Substitutions in a minibinder against protein adenylyltransferase

The target is protein adenylyltransferase: MDAHIDEIKDIIVKVLEKYRVKRAALFGSVVRGEATKESDIDLLIEFEGRRSLLDLAGLRLELQELLRRKVDVLTYSSLHPLLKEKILSEQEVIL

The starting minibinder is: GPKARVKLEMNPNGVLTVKFEDVDEDNLSPEEEKLARDTGRHILNVYRRLVKELFREKGLDERLVKPELFKEVFEKLKQ

This is the structural model for those sequences.
Amino acid sequence: MDAHIDEIKDIIVKVLEKYRVKRAALFGSVVRGEATKESDIDLLIEFEGRRSLLDLAGLRLELQELLRRKVDVLTYSSLHPLLKEKILSEQEVIL
Amino acid sequence: GPKARVKLEMNPNGVLTVKFEDVDEDNLSPEEEKLARDTGRHILNVYRRLVKELFREKGLDERLVKPELFKEVFEKLKQ
């Protein structure tokens, strides 16, 4: 259990705004209360407008550097329909 | 200039792959090619983990969740 989750959210939101992310949510172990300080952070995003592969990679790497934790980033448009219901049902919207 | 969008697709052999839309694959720099491969691997790993979680919730055998078998995996999830 990571007592710093609110601080982590503030850092994430700041970086997301820098990258012009329109929507974002946490999911996975962080949301389920199963996270430790070493747990991965699972993030679901939607960019404002068209963005490149480099933007997605840059966002992920910058978050990992700032948070000192592995960050897994997916986009809403990349969700397979069979996974979408699961992820959207457990997501915690942060942006 | 415009860059590729990343998209997940099931190929005809049933393997989940990462597709880069709007990218001329013949014209990627070595660094762009490496980034594409690394990003694709990352996305597929996240997907594999998520599908395993769904298998667990449905009481299905998580050991069956392999990238090369995703067609069969998704068929089981539809049931």

All structures described here, and all gains, losses and neutral effects, are computed rather than measured.

The first trial is H42->E + R49->K + E57->D, which is predicted to be binding-neutral for this binder. Within the binder's first helix, K49 keeps the salt bridges to target D42 and D72, and D57 keeps the bridge to target K86. Position 42 trades packing against target R60 and D72 for a salt bridge to target K70, but brings a negative charge near D72. Gains and costs may cancel, and the starting design remains the current lead.

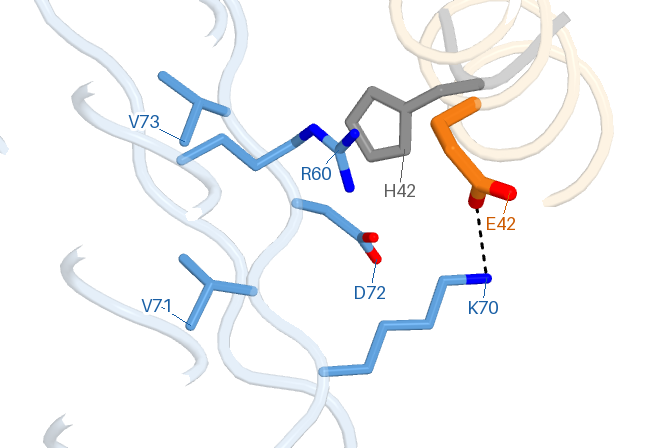
H42->E near target R60, K70 and D72, with the old side chain in gray, the new one in orange and target residues in blue. Here and below, any dashes link polar atoms that lie close in one sampled model; the discussion ignores those that don't recur across predictions.

In the presence of E32->N, predicted binding appears unaffected. This helix position, previously without a steady partner, now rests against target L54. The added contact seems to be worth little, and the substitution is not kept.

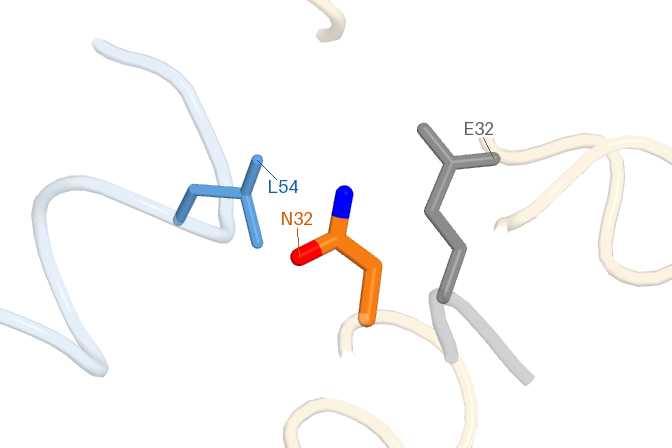
E32->N beside target L54.

Applied to the current lead, P12->V + E21->F + Y47->N is predicted to strongly favor binding. In the helix, Y47 lay against target L74, L79 and L83 and hydrogen-bonded to the backbone of target S78. The smaller asparagine bonds to the target backbone at both S78 and H80, a role suited to its amide. The binder repositions, bringing its V18 against target L61, while strand positions 12 and 21 have no steady contact before or after. No single substitution can be credited, and all three are carried forward.

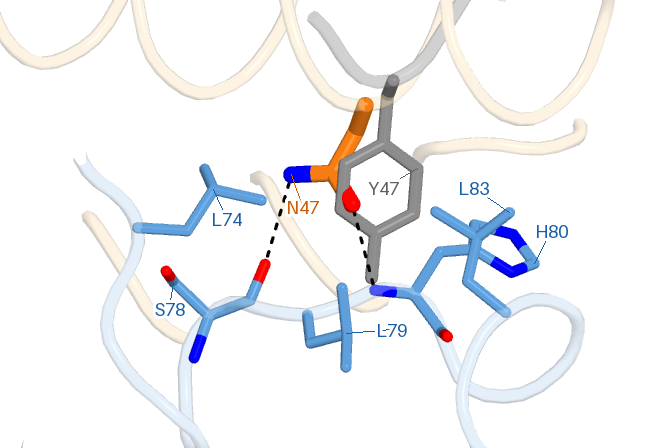
Y47->N among target L74, S78, L79, H80 and L83.

For this binder, V18->Y is expected to hinder binding. Valine on the second strand sits against target G58 and L61, whereas tyrosine finds no lasting contact. Its ring is probably too large for that spot.

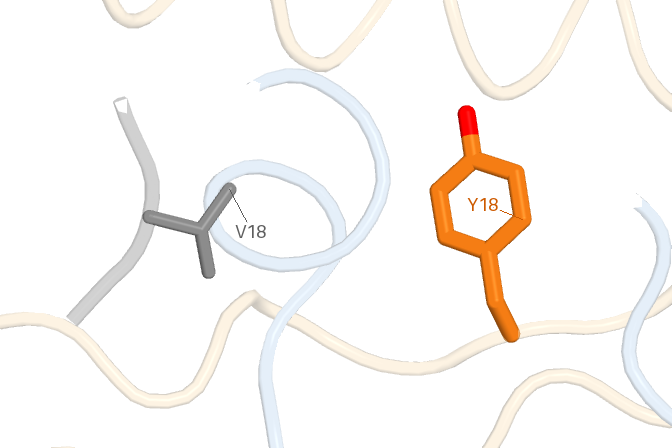
V18->Y, with the old binder laid onto the new pose.

With V51->L, modelled binding appears diminished. The helix valine touches target H80 and L83, and leucine adds target L82. However, the binder shifts and loses contacts with target Y19, L54 and L61, suggesting that the longer side chain gains locally at the expense of the overall fit.

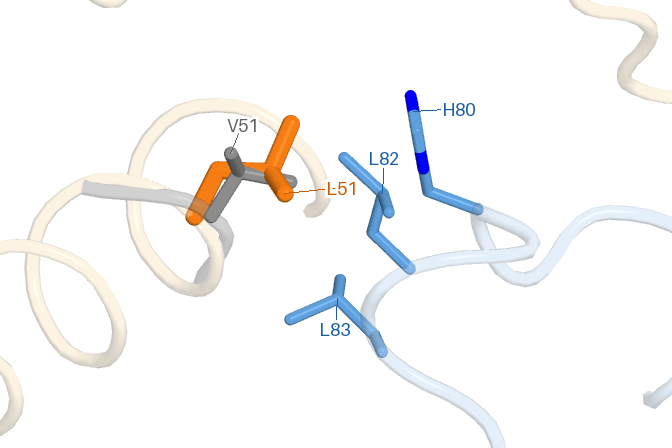
V51->L beside target H80, L82 and L83.

Applied to the current lead, R49->F strongly disfavors predicted binding. The helix arginine forms salt bridges with target D42 and D72, which an uncharged ring cannot do. That is a plausible cause, but the variant cannot be placed reliably on the target, so its contacts are unknown.

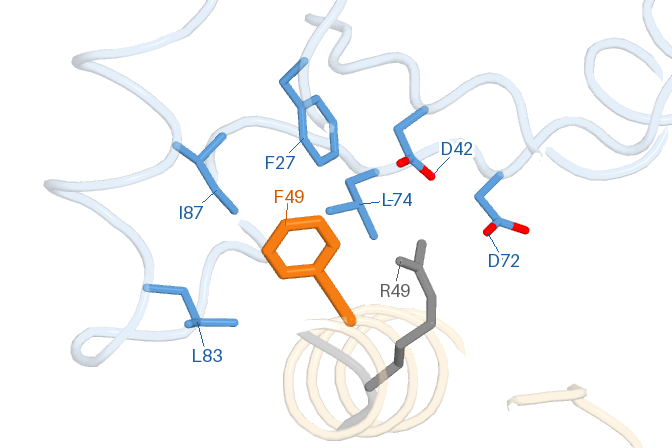
R49->F with target F27, D42, D72 and L74.

For this binder, H42->R + V51->A + L69->K is predicted to hinder binding. In the helix, R42 loses histidine's hydrogen bond to target D72 and sets a positive charge beside target R60, while A51 gives up target H80 and only grazes target L83. In a loop, K69 loses leucine's hold on target H80 and L82. The binder moves, and any of these changes could contribute.

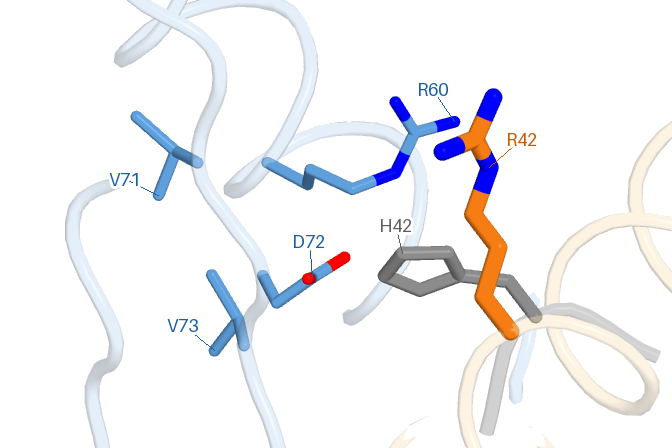
H42->R near target R60 and D72.

In the presence of L69->K alone, computed binding appears diminished. Leucine packs against target H80 and L82, with its backbone hydrogen-bonded to H80. Lysine keeps none of this, perhaps because its charge favors solvent, and the binder shifts. This substitution is thus harmful by itself, though that does not clear its companions in the previous trial.

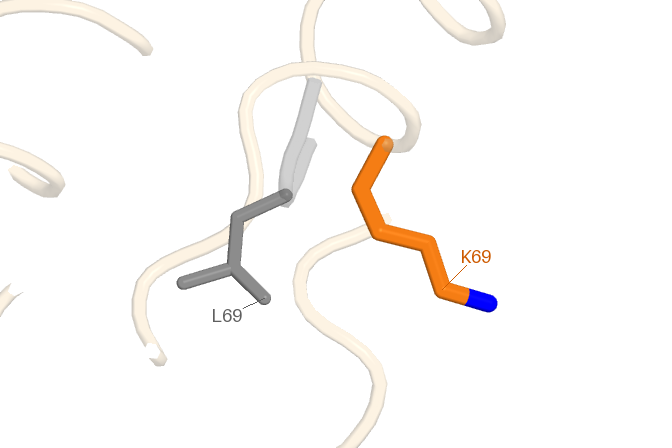
L69->K, with the old binder superimposed on the new pose.

Applied to the current lead, T17->Y is predicted to favor binding by a wide margin. Threonine on the second strand has no steady partner, but tyrosine hydrogen-bonds to the backbone of target S77 and lies against target H80 and P81. A long ring with a polar tip seems well matched to this patch. As the binder resettles, its V6 meets target L53 and its M10 meets target H80, while its V18 leaves target L61. This design becomes the current lead.

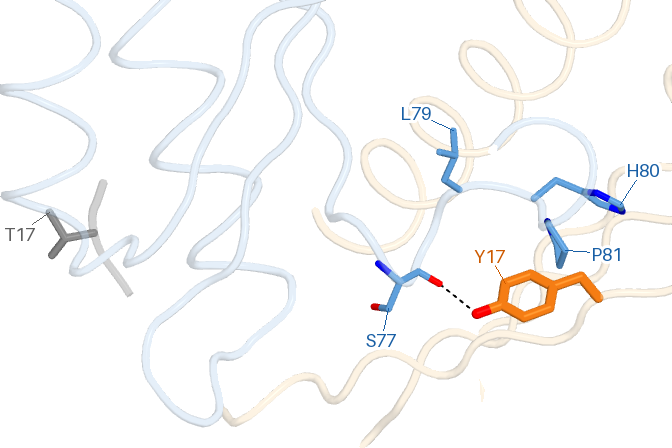
T17->Y near target S77, H80 and P81, with the old binder laid onto the new pose.

For this binder, E25->D is modelled as binding-neutral. The shorter loop residue keeps its charge but only brushes target L54, against which glutamate rested. That contact appears dispensable, and the current lead stands.

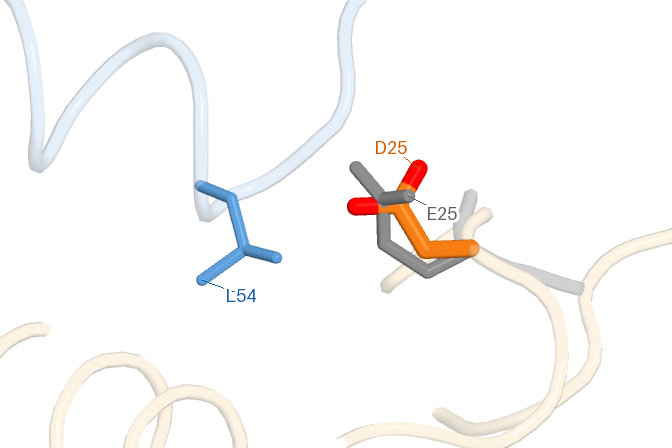
E25->D beside target L54.

With N47->I, predicted binding appears greatly diminished. Isoleucine touches target L83, but its side chain cannot replace asparagine's hydrogen bonds to the backbone of target S78 and H80. Binder V6 and M10 also lose their contacts. The target backbone here seems to need a polar partner, despite the nearby leucines.

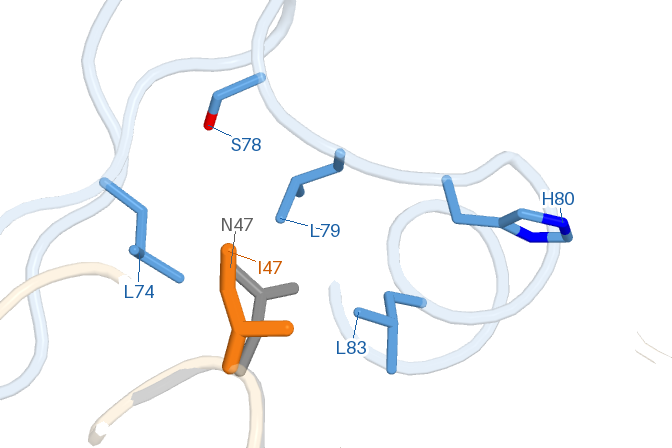
N47->I among target S78, H80 and L83.

Applied to the current lead, D22->R is expected to strongly disfavor binding. Aspartate on the second strand forms a salt bridge with target R50 and a backbone-to-backbone hydrogen bond with target L53. Arginine loses both and confronts target R50 with a like charge. Repulsion may unseat the strand, since binder V15 also leaves target H80 and L82.

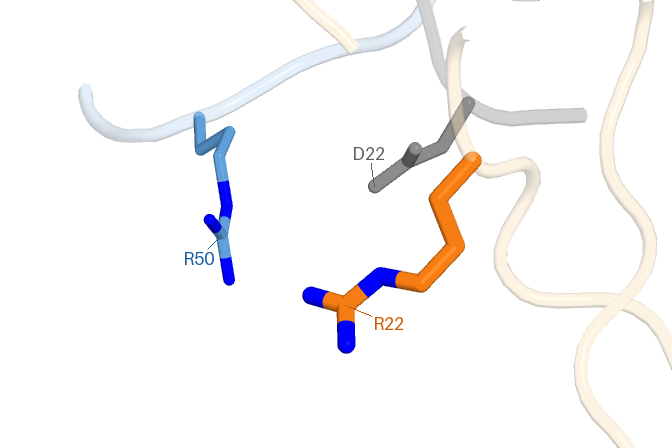
D22->R near target R50, with the old binder overlaid on the new pose.

For this binder, A36->S greatly hinders predicted binding. The helix alanine only skims target L53 and L54, and serine packs against the latter, so local contacts do not explain the drop. Elsewhere, binder M10 loses its hydrogen bond to target H80, and binder V15 and F21 part from target L82 and S78, respectively.

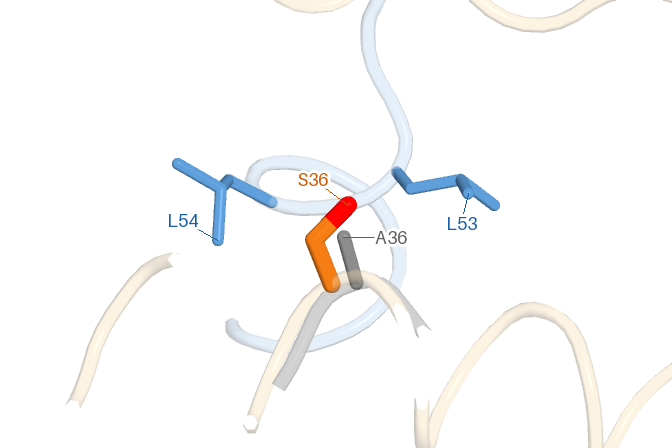
A36->S beside target L53 and L54.

In the presence of L35->Y, modelled binding appears much diminished. The helix leucine nestles among target L54, A57 and L61, whereas tyrosine retains only a glancing contact with the first of these. This nonpolar patch probably accommodates a branched aliphatic group better than a long, rigid ring.

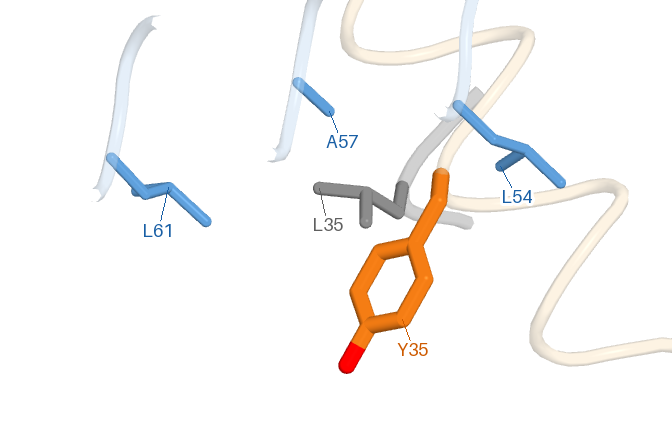
L35->Y with target L54, A57 and L61.

Applied to the current lead, E32->P + L35->I + A36->P is predicted to strongly disfavor binding. Position 32 loses the contact it now has with target L54, I35 keeps that partner but loses target A57 and L61, and P36 scarcely reaches target L53. Proline lacks the backbone hydrogen that a helix uses for bonding, so distortion could explain the binder's altered placement, though the three effects cannot be separated.

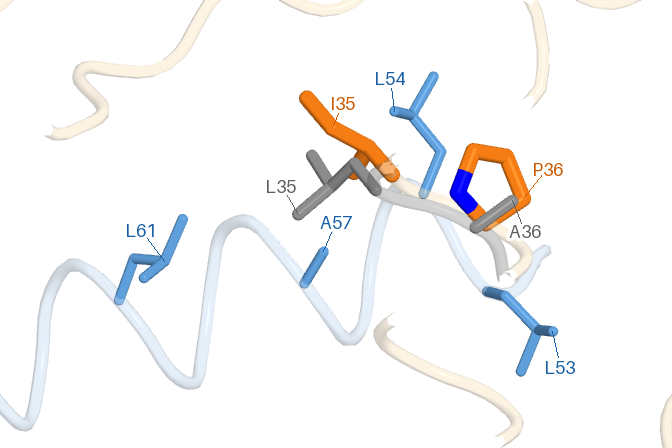
L35->I + A36->P near target L53, L54, A57 and L61.

For this binder, L50->K is computed to hinder binding severely. The helix leucine fits against target F27, L83 and I87. Lysine retains only L83 of these and forms a salt bridge to target D42, while binder V6 and M10 lose their contacts. The new charge pair apparently cannot repay the lost hydrophobic packing.

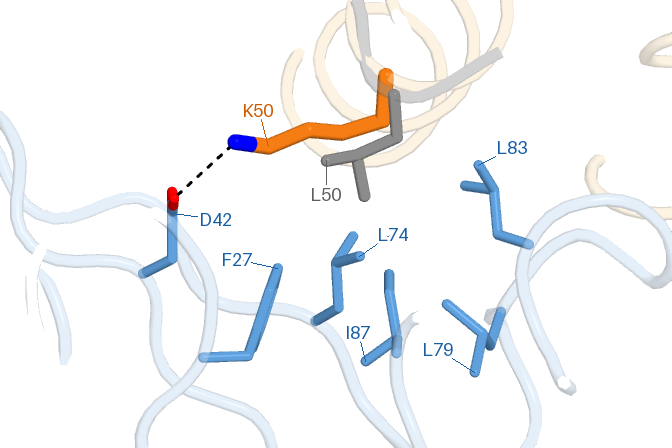
L50->K among target F27, D42, L83 and I87.

With Y17->F + N27->S + L54->F, predicted binding appears sharply diminished. Binder F17 lacks the hydroxyl and loses tyrosine's contacts with target S77, H80 and P81. In the binder's helix, F54 exchanges leucine's packing against target L83 and K86 for faint contacts with these and target L82. Loop position 27 has no steady partner either way. The missing hydroxyl may matter, but this trial does not isolate it.

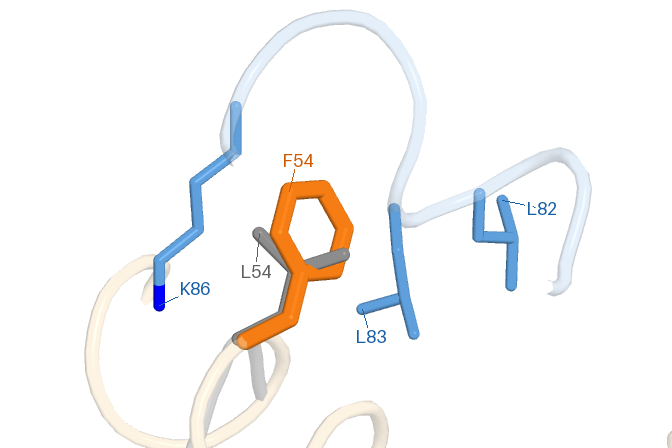
Binder L54->F near target L82, L83 and K86.

Applied to the current lead, V15->A + R49->G + E57->K strongly disfavors modelled binding. On the second strand, A15 loses valine's contacts with target H80 and L82. In the helix, G49 forfeits the salt bridges to target D42 and D72, and K57 replaces the bridge to target K86 with a like charge near target R32 and K86. The binder shifts, and each substitution may share in the decline.

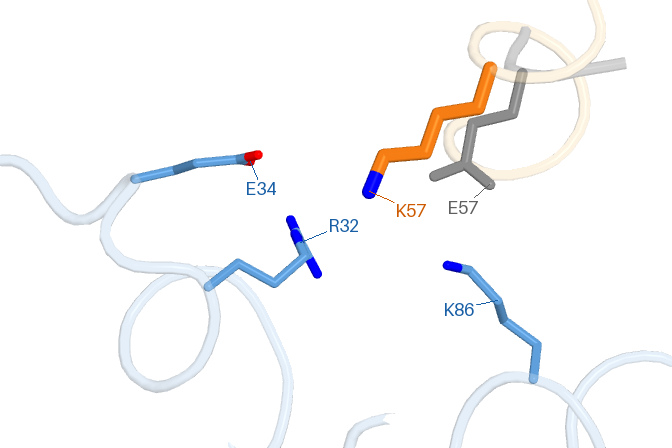
E57->K near target R32, E34 and K86.

The best design overall carries P12->V + T17->Y + E21->F + Y47->N and is predicted to bind far better than the starting design, with a confidently modelled interface. Its sequence is: GPKARVKLEMNVNGVLYVKFFDVDEDNLSPEEEKLARDTGRHILNVNRRLVKELFREKGLDERLVKPELFKEVFEKLKQ

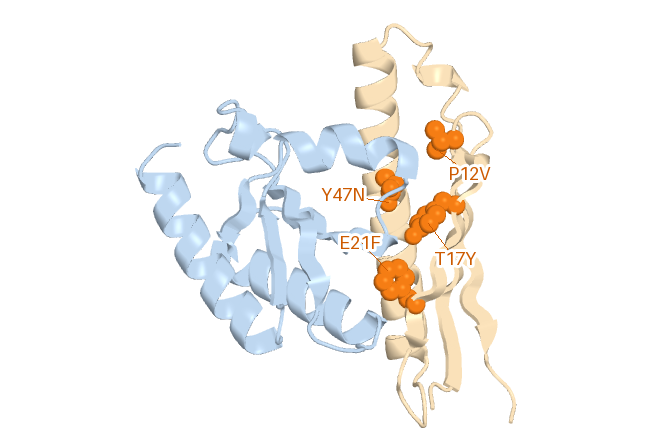
The final complex, with the target in pale blue, the binder in pale orange and the side chains that differ from the start as orange spheres.

The predictions favor a binder that offers both hydrogen bonds and packing to the target stretch from S77 to L82. Asparagine at binder position 47 and tyrosine at 17 bond to its backbone, while binder M10, V12 and V15 gather around target H80. Binder F21 lies against target L53 and S78, although neither it nor V12 made steady contact when introduced.

Along the helix, the predictions favor aliphatic side chains of the right size: leucine at 35 for target L54, A57 and L61, leucine at 50 for target F27, L83 and I87, valine at 51 for target L83, and alanine at 36. Complementary charges complete the interface, with a positive residue at 49 facing target D42 and D72, a negative one at 22 facing target R50 and, less certainly, a negative one at 57 facing target K86.

Conservative substitutions at binder positions 25 and 32 appear tolerated. The predictions argue against removing or reversing the paired charges, putting lysine in hydrophobic contacts, making position 47 nonpolar, enlarging 18, 35, 36 or 51 and, probably, placing proline within the helix. A new local contact seems to help only if the rest of the binder stays well seated.